Interviewer: A tyrosine in a loop of this target stands out, an aromatic ring within reach of a greasy binder loop. The target is a FeoA family protein from Methanoplanus, a family linked to ferrous iron transport, and the binder is a nanobody. Here are both chains.

Target: MNSYLICELKRGDKGRVTEVKKYTEELGSMGISPGSHFKVLTKDPESGPVKLLVDKGRSRVLIKKEIAENVLVIKD

Starting nanobody: QVQLQESGGGLVQAGGSLRLSCAASGSKFRINNAGWYRQAPGKQRELVAAIKSDGSTKYANSVKGRFTISRDNAANTVYLQMNSLKPEDTAVYYCNVEFTLLDLAIFYYWGQGTQVTVSS

Which residue is that tyrosine, and what surrounds it?

Designer: It is Y23. Beside it lies a helix with E25, E26, S29 and M30, then a strand from R58 to I63, then K64, E66 and I67. In the starting model, the nanobody's CDR3 leucines L101, L102 and L104 sit against Y23, F107 reaches M30 and V61, and the CDR3 backbone hydrogen-bonds along the strand. CDR1 adds K28 and F29 near E26. Numbers simply count along each chain, not by an antibody scheme. Nobody has measured affinity here: the structures and the binding outcomes are all computed.

Interviewer: Take L101F first, in CDR3. What does the leucine do?

Designer: L101 touches the target's Y23, E26 and L27. The variant ranks level with the reference, which stays. F101 keeps Y23 and E26 and swaps L27 for I67. One greasy side chain probably substitutes for another here.

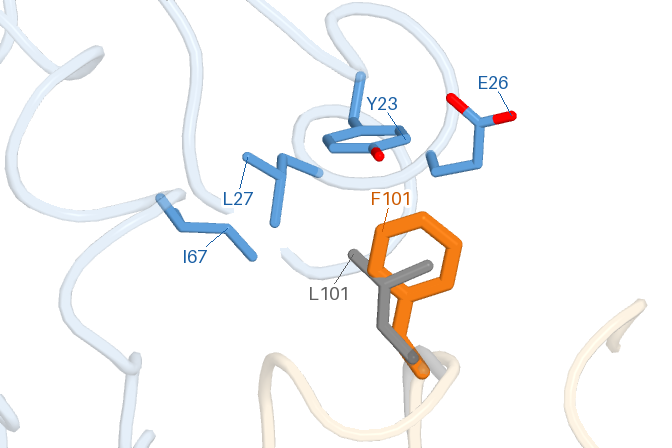
L101F, with the old side chain in gray, the new one in orange and target residues Y23, E26, L27 and I67 in blue. The close-ups each come from a single predicted structure, whose polar contacts are dashed; only those that persist from model to model count as bonds in the text.

Interviewer: Next is Y108F, later in CDR3. What is at stake?

Designer: Y108 pairs with the target's R60 backbone to backbone. Predicted binding is essentially unchanged, so the reference stands. F108 keeps that pairing and also rests against R60. The lost hydroxyl made no contact in the model, which may be why it isn't missed.

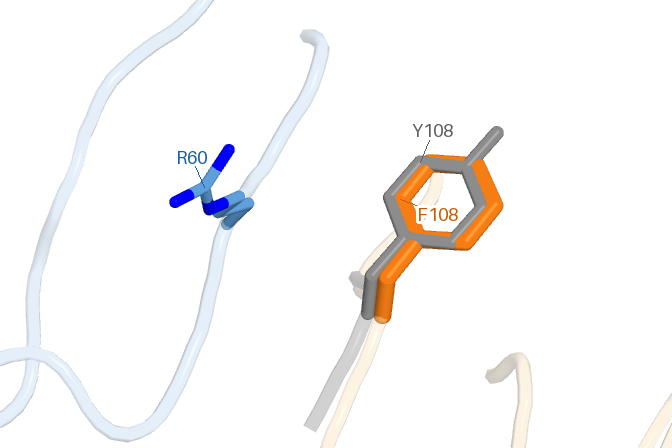
Y108F beside target residue R60.

Interviewer: L104F puts a ring in the middle of CDR3. What does L104 hold?

Designer: It contacts Y23, E66 and I67, and its backbone bonds to that of K64. The mutation is predicted to impair binding severely, and it is dropped. The model no longer places F104 reliably, so there are no new contacts to read. Phenylalanine is just as greasy, so its bulk is the likelier problem.

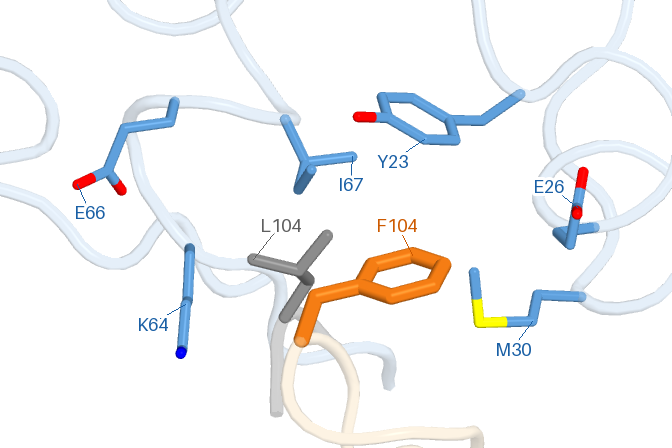
L104F near target residues Y23, E26, M30, K64, E66 and I67.

Interviewer: Now CDR1, with F29H. Does that position need a full hydrophobe?

Designer: F29 lies against E26 and M30 on the target helix. The swap makes no real difference to the ranking, and the reference is kept. H29 touches the same two residues; it is still a flat aromatic ring, which may be enough.

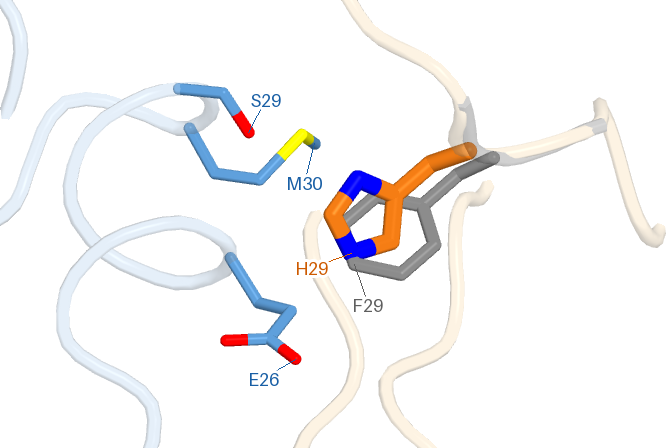
F29H beside target residues E26, S29 and M30.

Interviewer: Two mutations together: S27R in CDR1 plus L102F in CDR3.

Designer: S27 makes only marginal contact with S29 and M30, while L102 covers Y23. The pair is expected to reduce affinity, so neither is carried forward. R27 finds no lasting partner, F102 still meets Y23, and elsewhere L101 loses L27 and Q1 loses its hydrogen bond to D55. The model can't say which mutation is responsible.

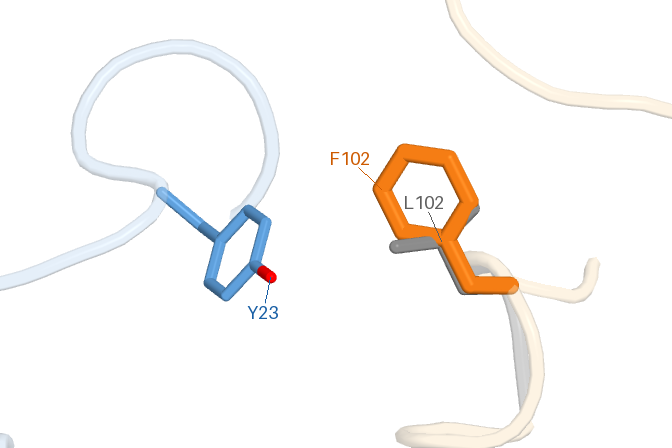
L102F, one of the two mutations, beside target residue Y23.

Interviewer: Another pair, I106Q plus F107M, where CDR3 runs along the strand?

Designer: I106 pairs with L62 through the backbone. F107 fills a greasy patch formed by L27, M30, I32 and V61. The modelled interface deteriorates badly and the reference remains. Neither new residue is placed with confidence. Losing the aromatic ring and adding a polar amide could each hurt, but the pair doesn't separate them.

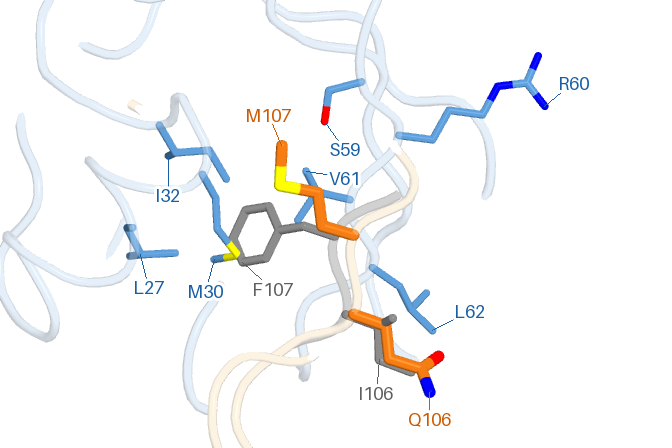
I106Q and F107M near target residues L27, M30, I32, S59, R60, V61 and L62.

Interviewer: Then I106T, on its own?

Designer: The isoleucine's contact is again that backbone bond to L62. This variant performs about as well as the reference, which doesn't change. T106 retains the bond. Away from the mutation, K28 gains a salt bridge to E25 and Q1 loses D55. Since the backbone makes the key contact, the side chain probably has some freedom.

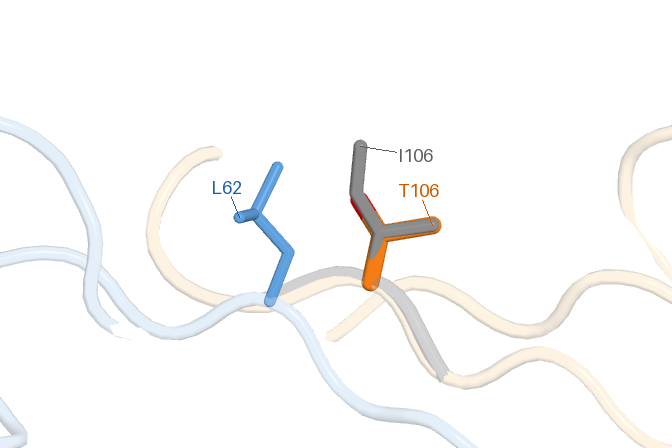
I106T beside target residue L62.

Interviewer: Back to position 101 with L101H. Phenylalanine held level there; what about histidine?

Designer: L101 still spans Y23, E26 and L27 in the reference. With histidine, the variant ranks much worse and is set aside. H101 has no dependable position in the model. Leucine and phenylalanine are both nonpolar and histidine is not, so polarity is the likely fault.

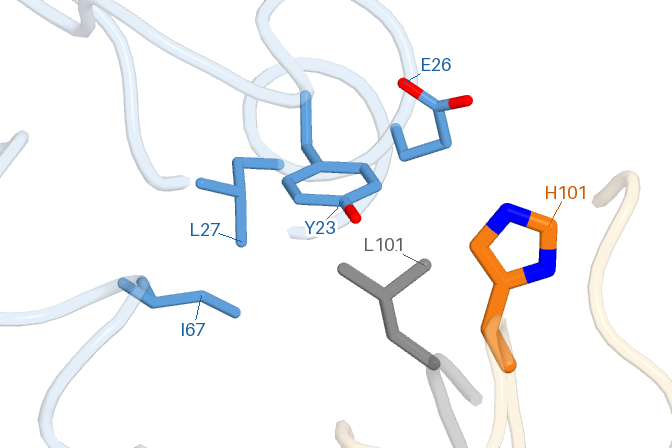
L101H, laid onto the earlier design's pose, near target residues Y23, E26, L27 and I67.

Interviewer: L102G plus Y108S trims two CDR3 side chains at once.

Designer: L102 covers Y23, and Y108 offers its backbone bond to R60. Binding is predicted to stay about the same, and the reference holds. G102 has no lasting contact, while S108 keeps the R60 bond. Perhaps neither side chain is essential, though two opposing effects could also cancel.

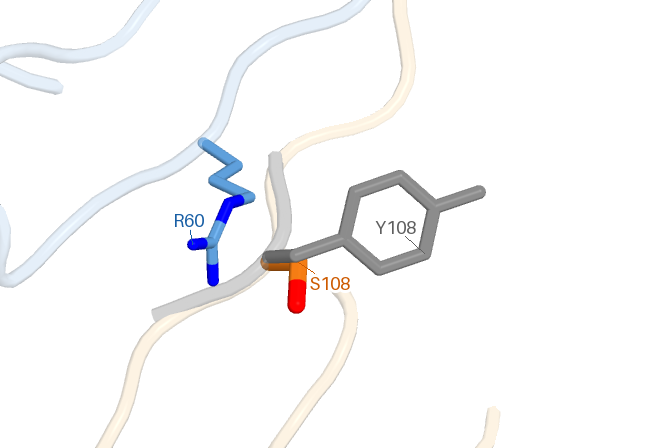
Y108S, one of the two mutations, beside target residue R60.

Interviewer: F99Y adds one hydroxyl near the start of CDR3. What does F99 touch?

Designer: M30, on the target helix. The variant is predicted to bind more weakly, so F99 stays. Y99 still rests on M30, and I106 even picks up L62, so the contacts don't explain the drop. A polar hydroxyl near a greasy methionine is one possible cost.

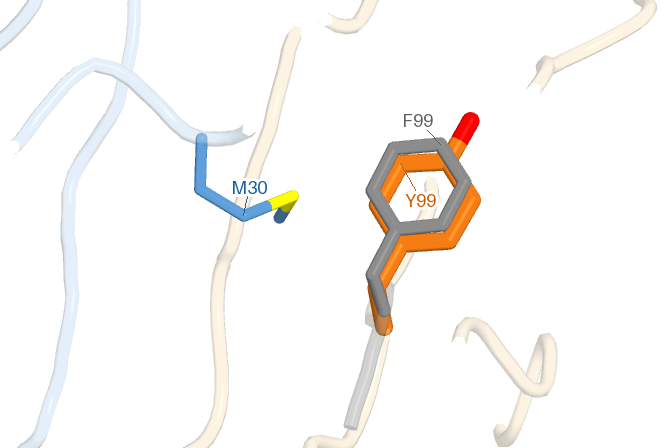
F99Y beside target residue M30.

Interviewer: R30P, in CDR1, changes a residue that reaches nothing?

Designer: R30 has no steady contact with the target. Even so, the mutation is predicted to improve binding, and R30P becomes the new reference. P30 touches nothing either. Nearby, K28 now bridges to E25 and meets S29, while V2 loses its backbone bond to S29. Those contacts don't settle the matter; proline may stiffen the loop.

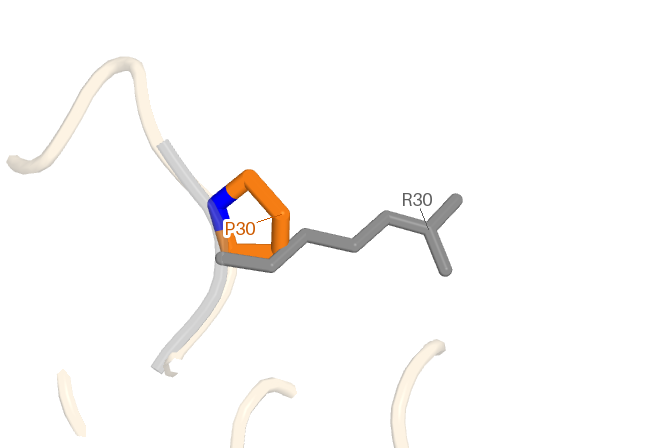
R30P in CDR1, with no target residue close enough to be drawn.

Interviewer: On that new reference, K28L removes a positive charge facing an acidic helix.

Designer: K28 forms the salt bridge to E25 and touches S29. The ranking barely moves, and the lysine stays. L28 leans on the same two residues without the charge pairing. Its greasy contact may make up for the lost salt bridge.

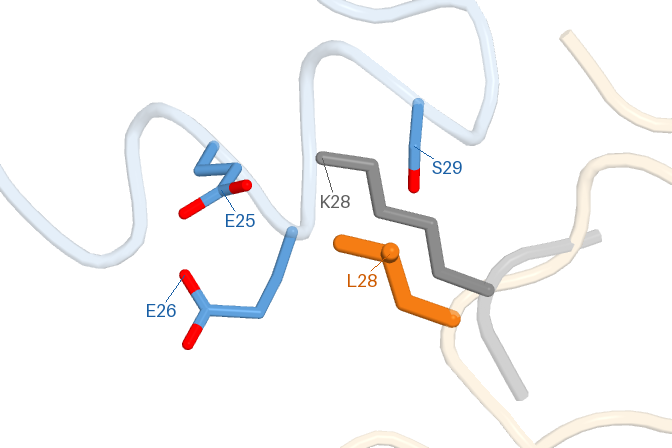
K28L near target residues E25, E26 and S29.

Interviewer: Y109T swaps a large ring for a small side chain at the end of CDR3.

Designer: In this reference Y109 contacts M30, R58 and S59 and hydrogen-bonds to D55. The variant ranks better despite giving up much of that, and Y109T joins R30P in the reference. T109 hydrogen-bonds to S59, F107 also reaches S59, and V2 regains its bond to S29. A small polar side chain plausibly suits the small polar serine.

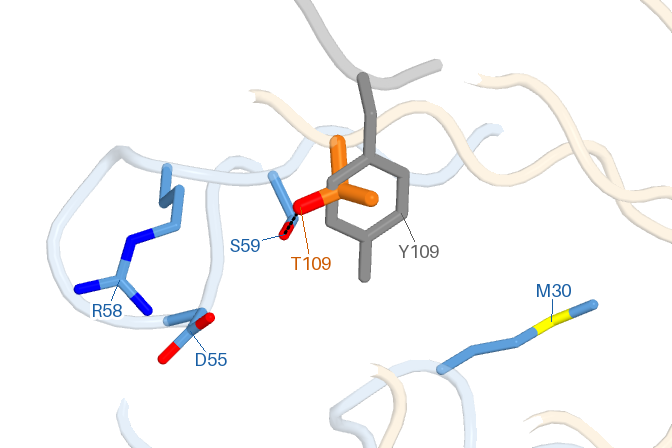
Y109T near target residues M30, D55, R58 and S59.

Interviewer: T100K brings a long, charged side chain to CDR3.

Designer: T100 only grazes M30. No clear change is predicted, so the threonine is kept. K100 grazes M30 in the same way, and with so little contact before or after, the position probably has little influence.

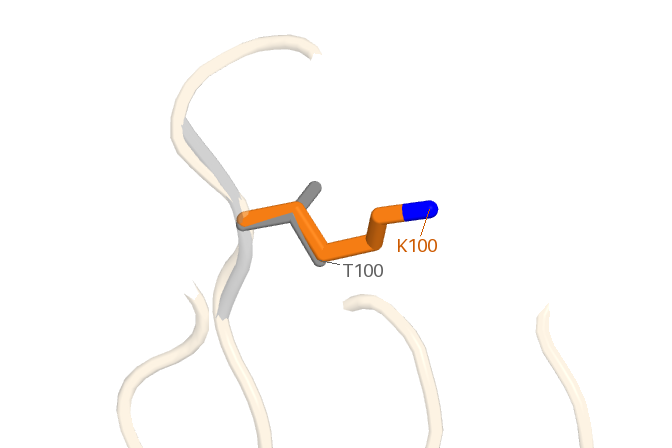
T100K in CDR3, with no target residue close enough to be drawn.

Interviewer: L104Y returns to the leucine between Y23, E66 and I67.

Designer: That leucine also keeps its backbone bond to K64. The tyrosine is predicted to weaken binding greatly, and it is rejected. Y104 holds K64, E66 and I67 but loses Y23, and L102 loses Y23 too. As with phenylalanine, a bulky ring seems a poor fit.

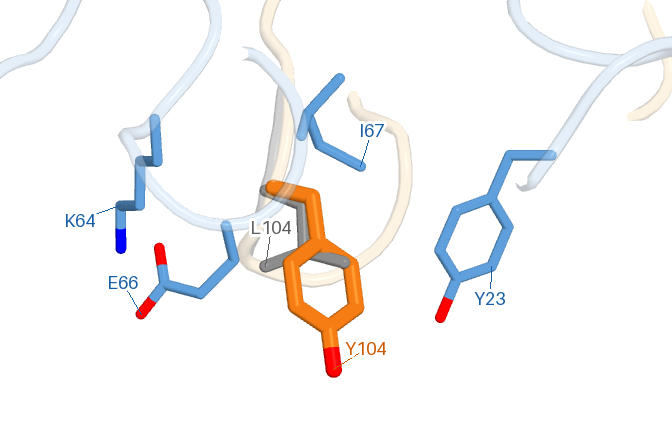
L104Y near target residues Y23, K64, E66 and I67.

Interviewer: K28L comes back, now joined by Y108S.

Designer: K28 has its salt bridge to E25, and Y108 its backbone bond to R60. Together the mutations are expected to enhance affinity, and both enter the reference. L28 spreads over E25, E26 and S29, while S108 keeps the R60 bond. K28L alone was neutral before Y109T was in place, and Y108S was never tried alone, so the credit stays shared.

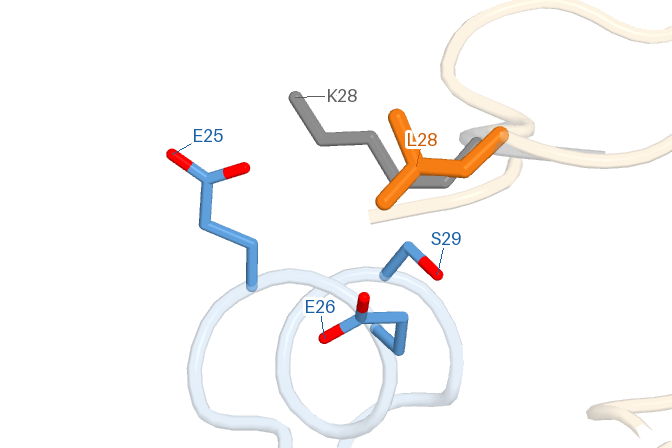
K28L, one of the two mutations, near target residues E25, E26 and S29.

Interviewer: And L104E, a charge in place of the leucine?

Designer: L104 still sits among Y23, E66 and I67, bonded to K64. The modelled interface deteriorates sharply, so the leucine remains. E104 keeps K64 and I67 but loses Y23 and sits close to E66, where two negative charges should repel.

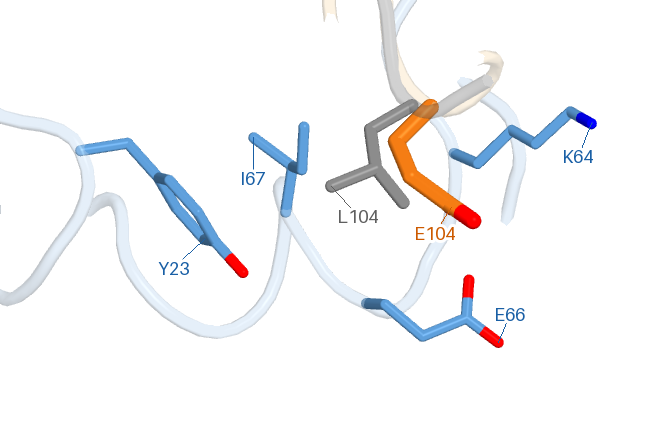
L104E near target residues Y23, K64, E66 and I67.

Interviewer: Where does that leave the design?

Designer: The best is the reference carrying K28L, R30P, Y108S and Y109T, predicted to bind far more tightly than the start.

Final nanobody: QVQLQESGGGLVQAGGSLRLSCAASGSLFPINNAGWYRQAPGKQRELVAAIKSDGSTKYANSVKGRFTISRDNAANTVYLQMNSLKPEDTAVYYCNVEFTLLDLAIFSTWGQGTQVTVSS

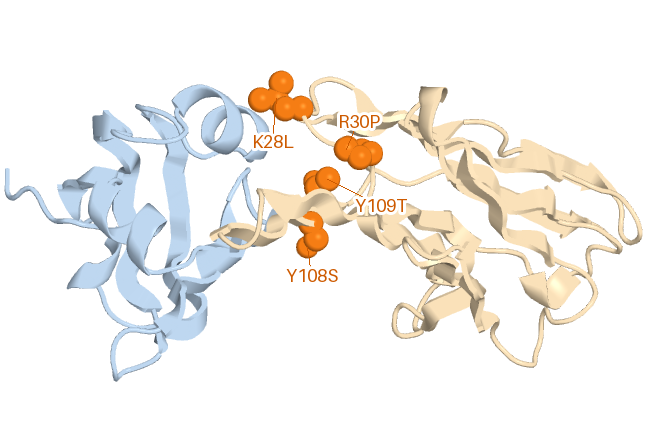
The whole final complex, target in pale blue and nanobody in pale orange, with the four changed side chains as orange spheres.

Interviewer: So what does this target want from a binder?

Designer: The predictions favor a greasy CDR3 around Y23. Position 104 is the strictest: keep leucine, and avoid rings or a negative charge beside E66. Position 101 accepts leucine or phenylalanine but not histidine. At 102, leucine covers Y23 but may be dispensable. Near M30, phenylalanine is favored over tyrosine at 99, and F107 is best kept, though its only test came paired with I106Q.

Along the strand, the backbone bonds to R60 and L62 matter more than the side chains making them: 108 tolerates phenylalanine and, in pairs, serine, while 106 tolerates threonine. Beside S59, small, polar threonine is favored over tyrosine at 109. On the helix, an aromatic at 29 suits E26 and M30, and 28 can be lysine or leucine, with leucine part of the better pair. Proline at 30 helps for reasons the contacts leave open.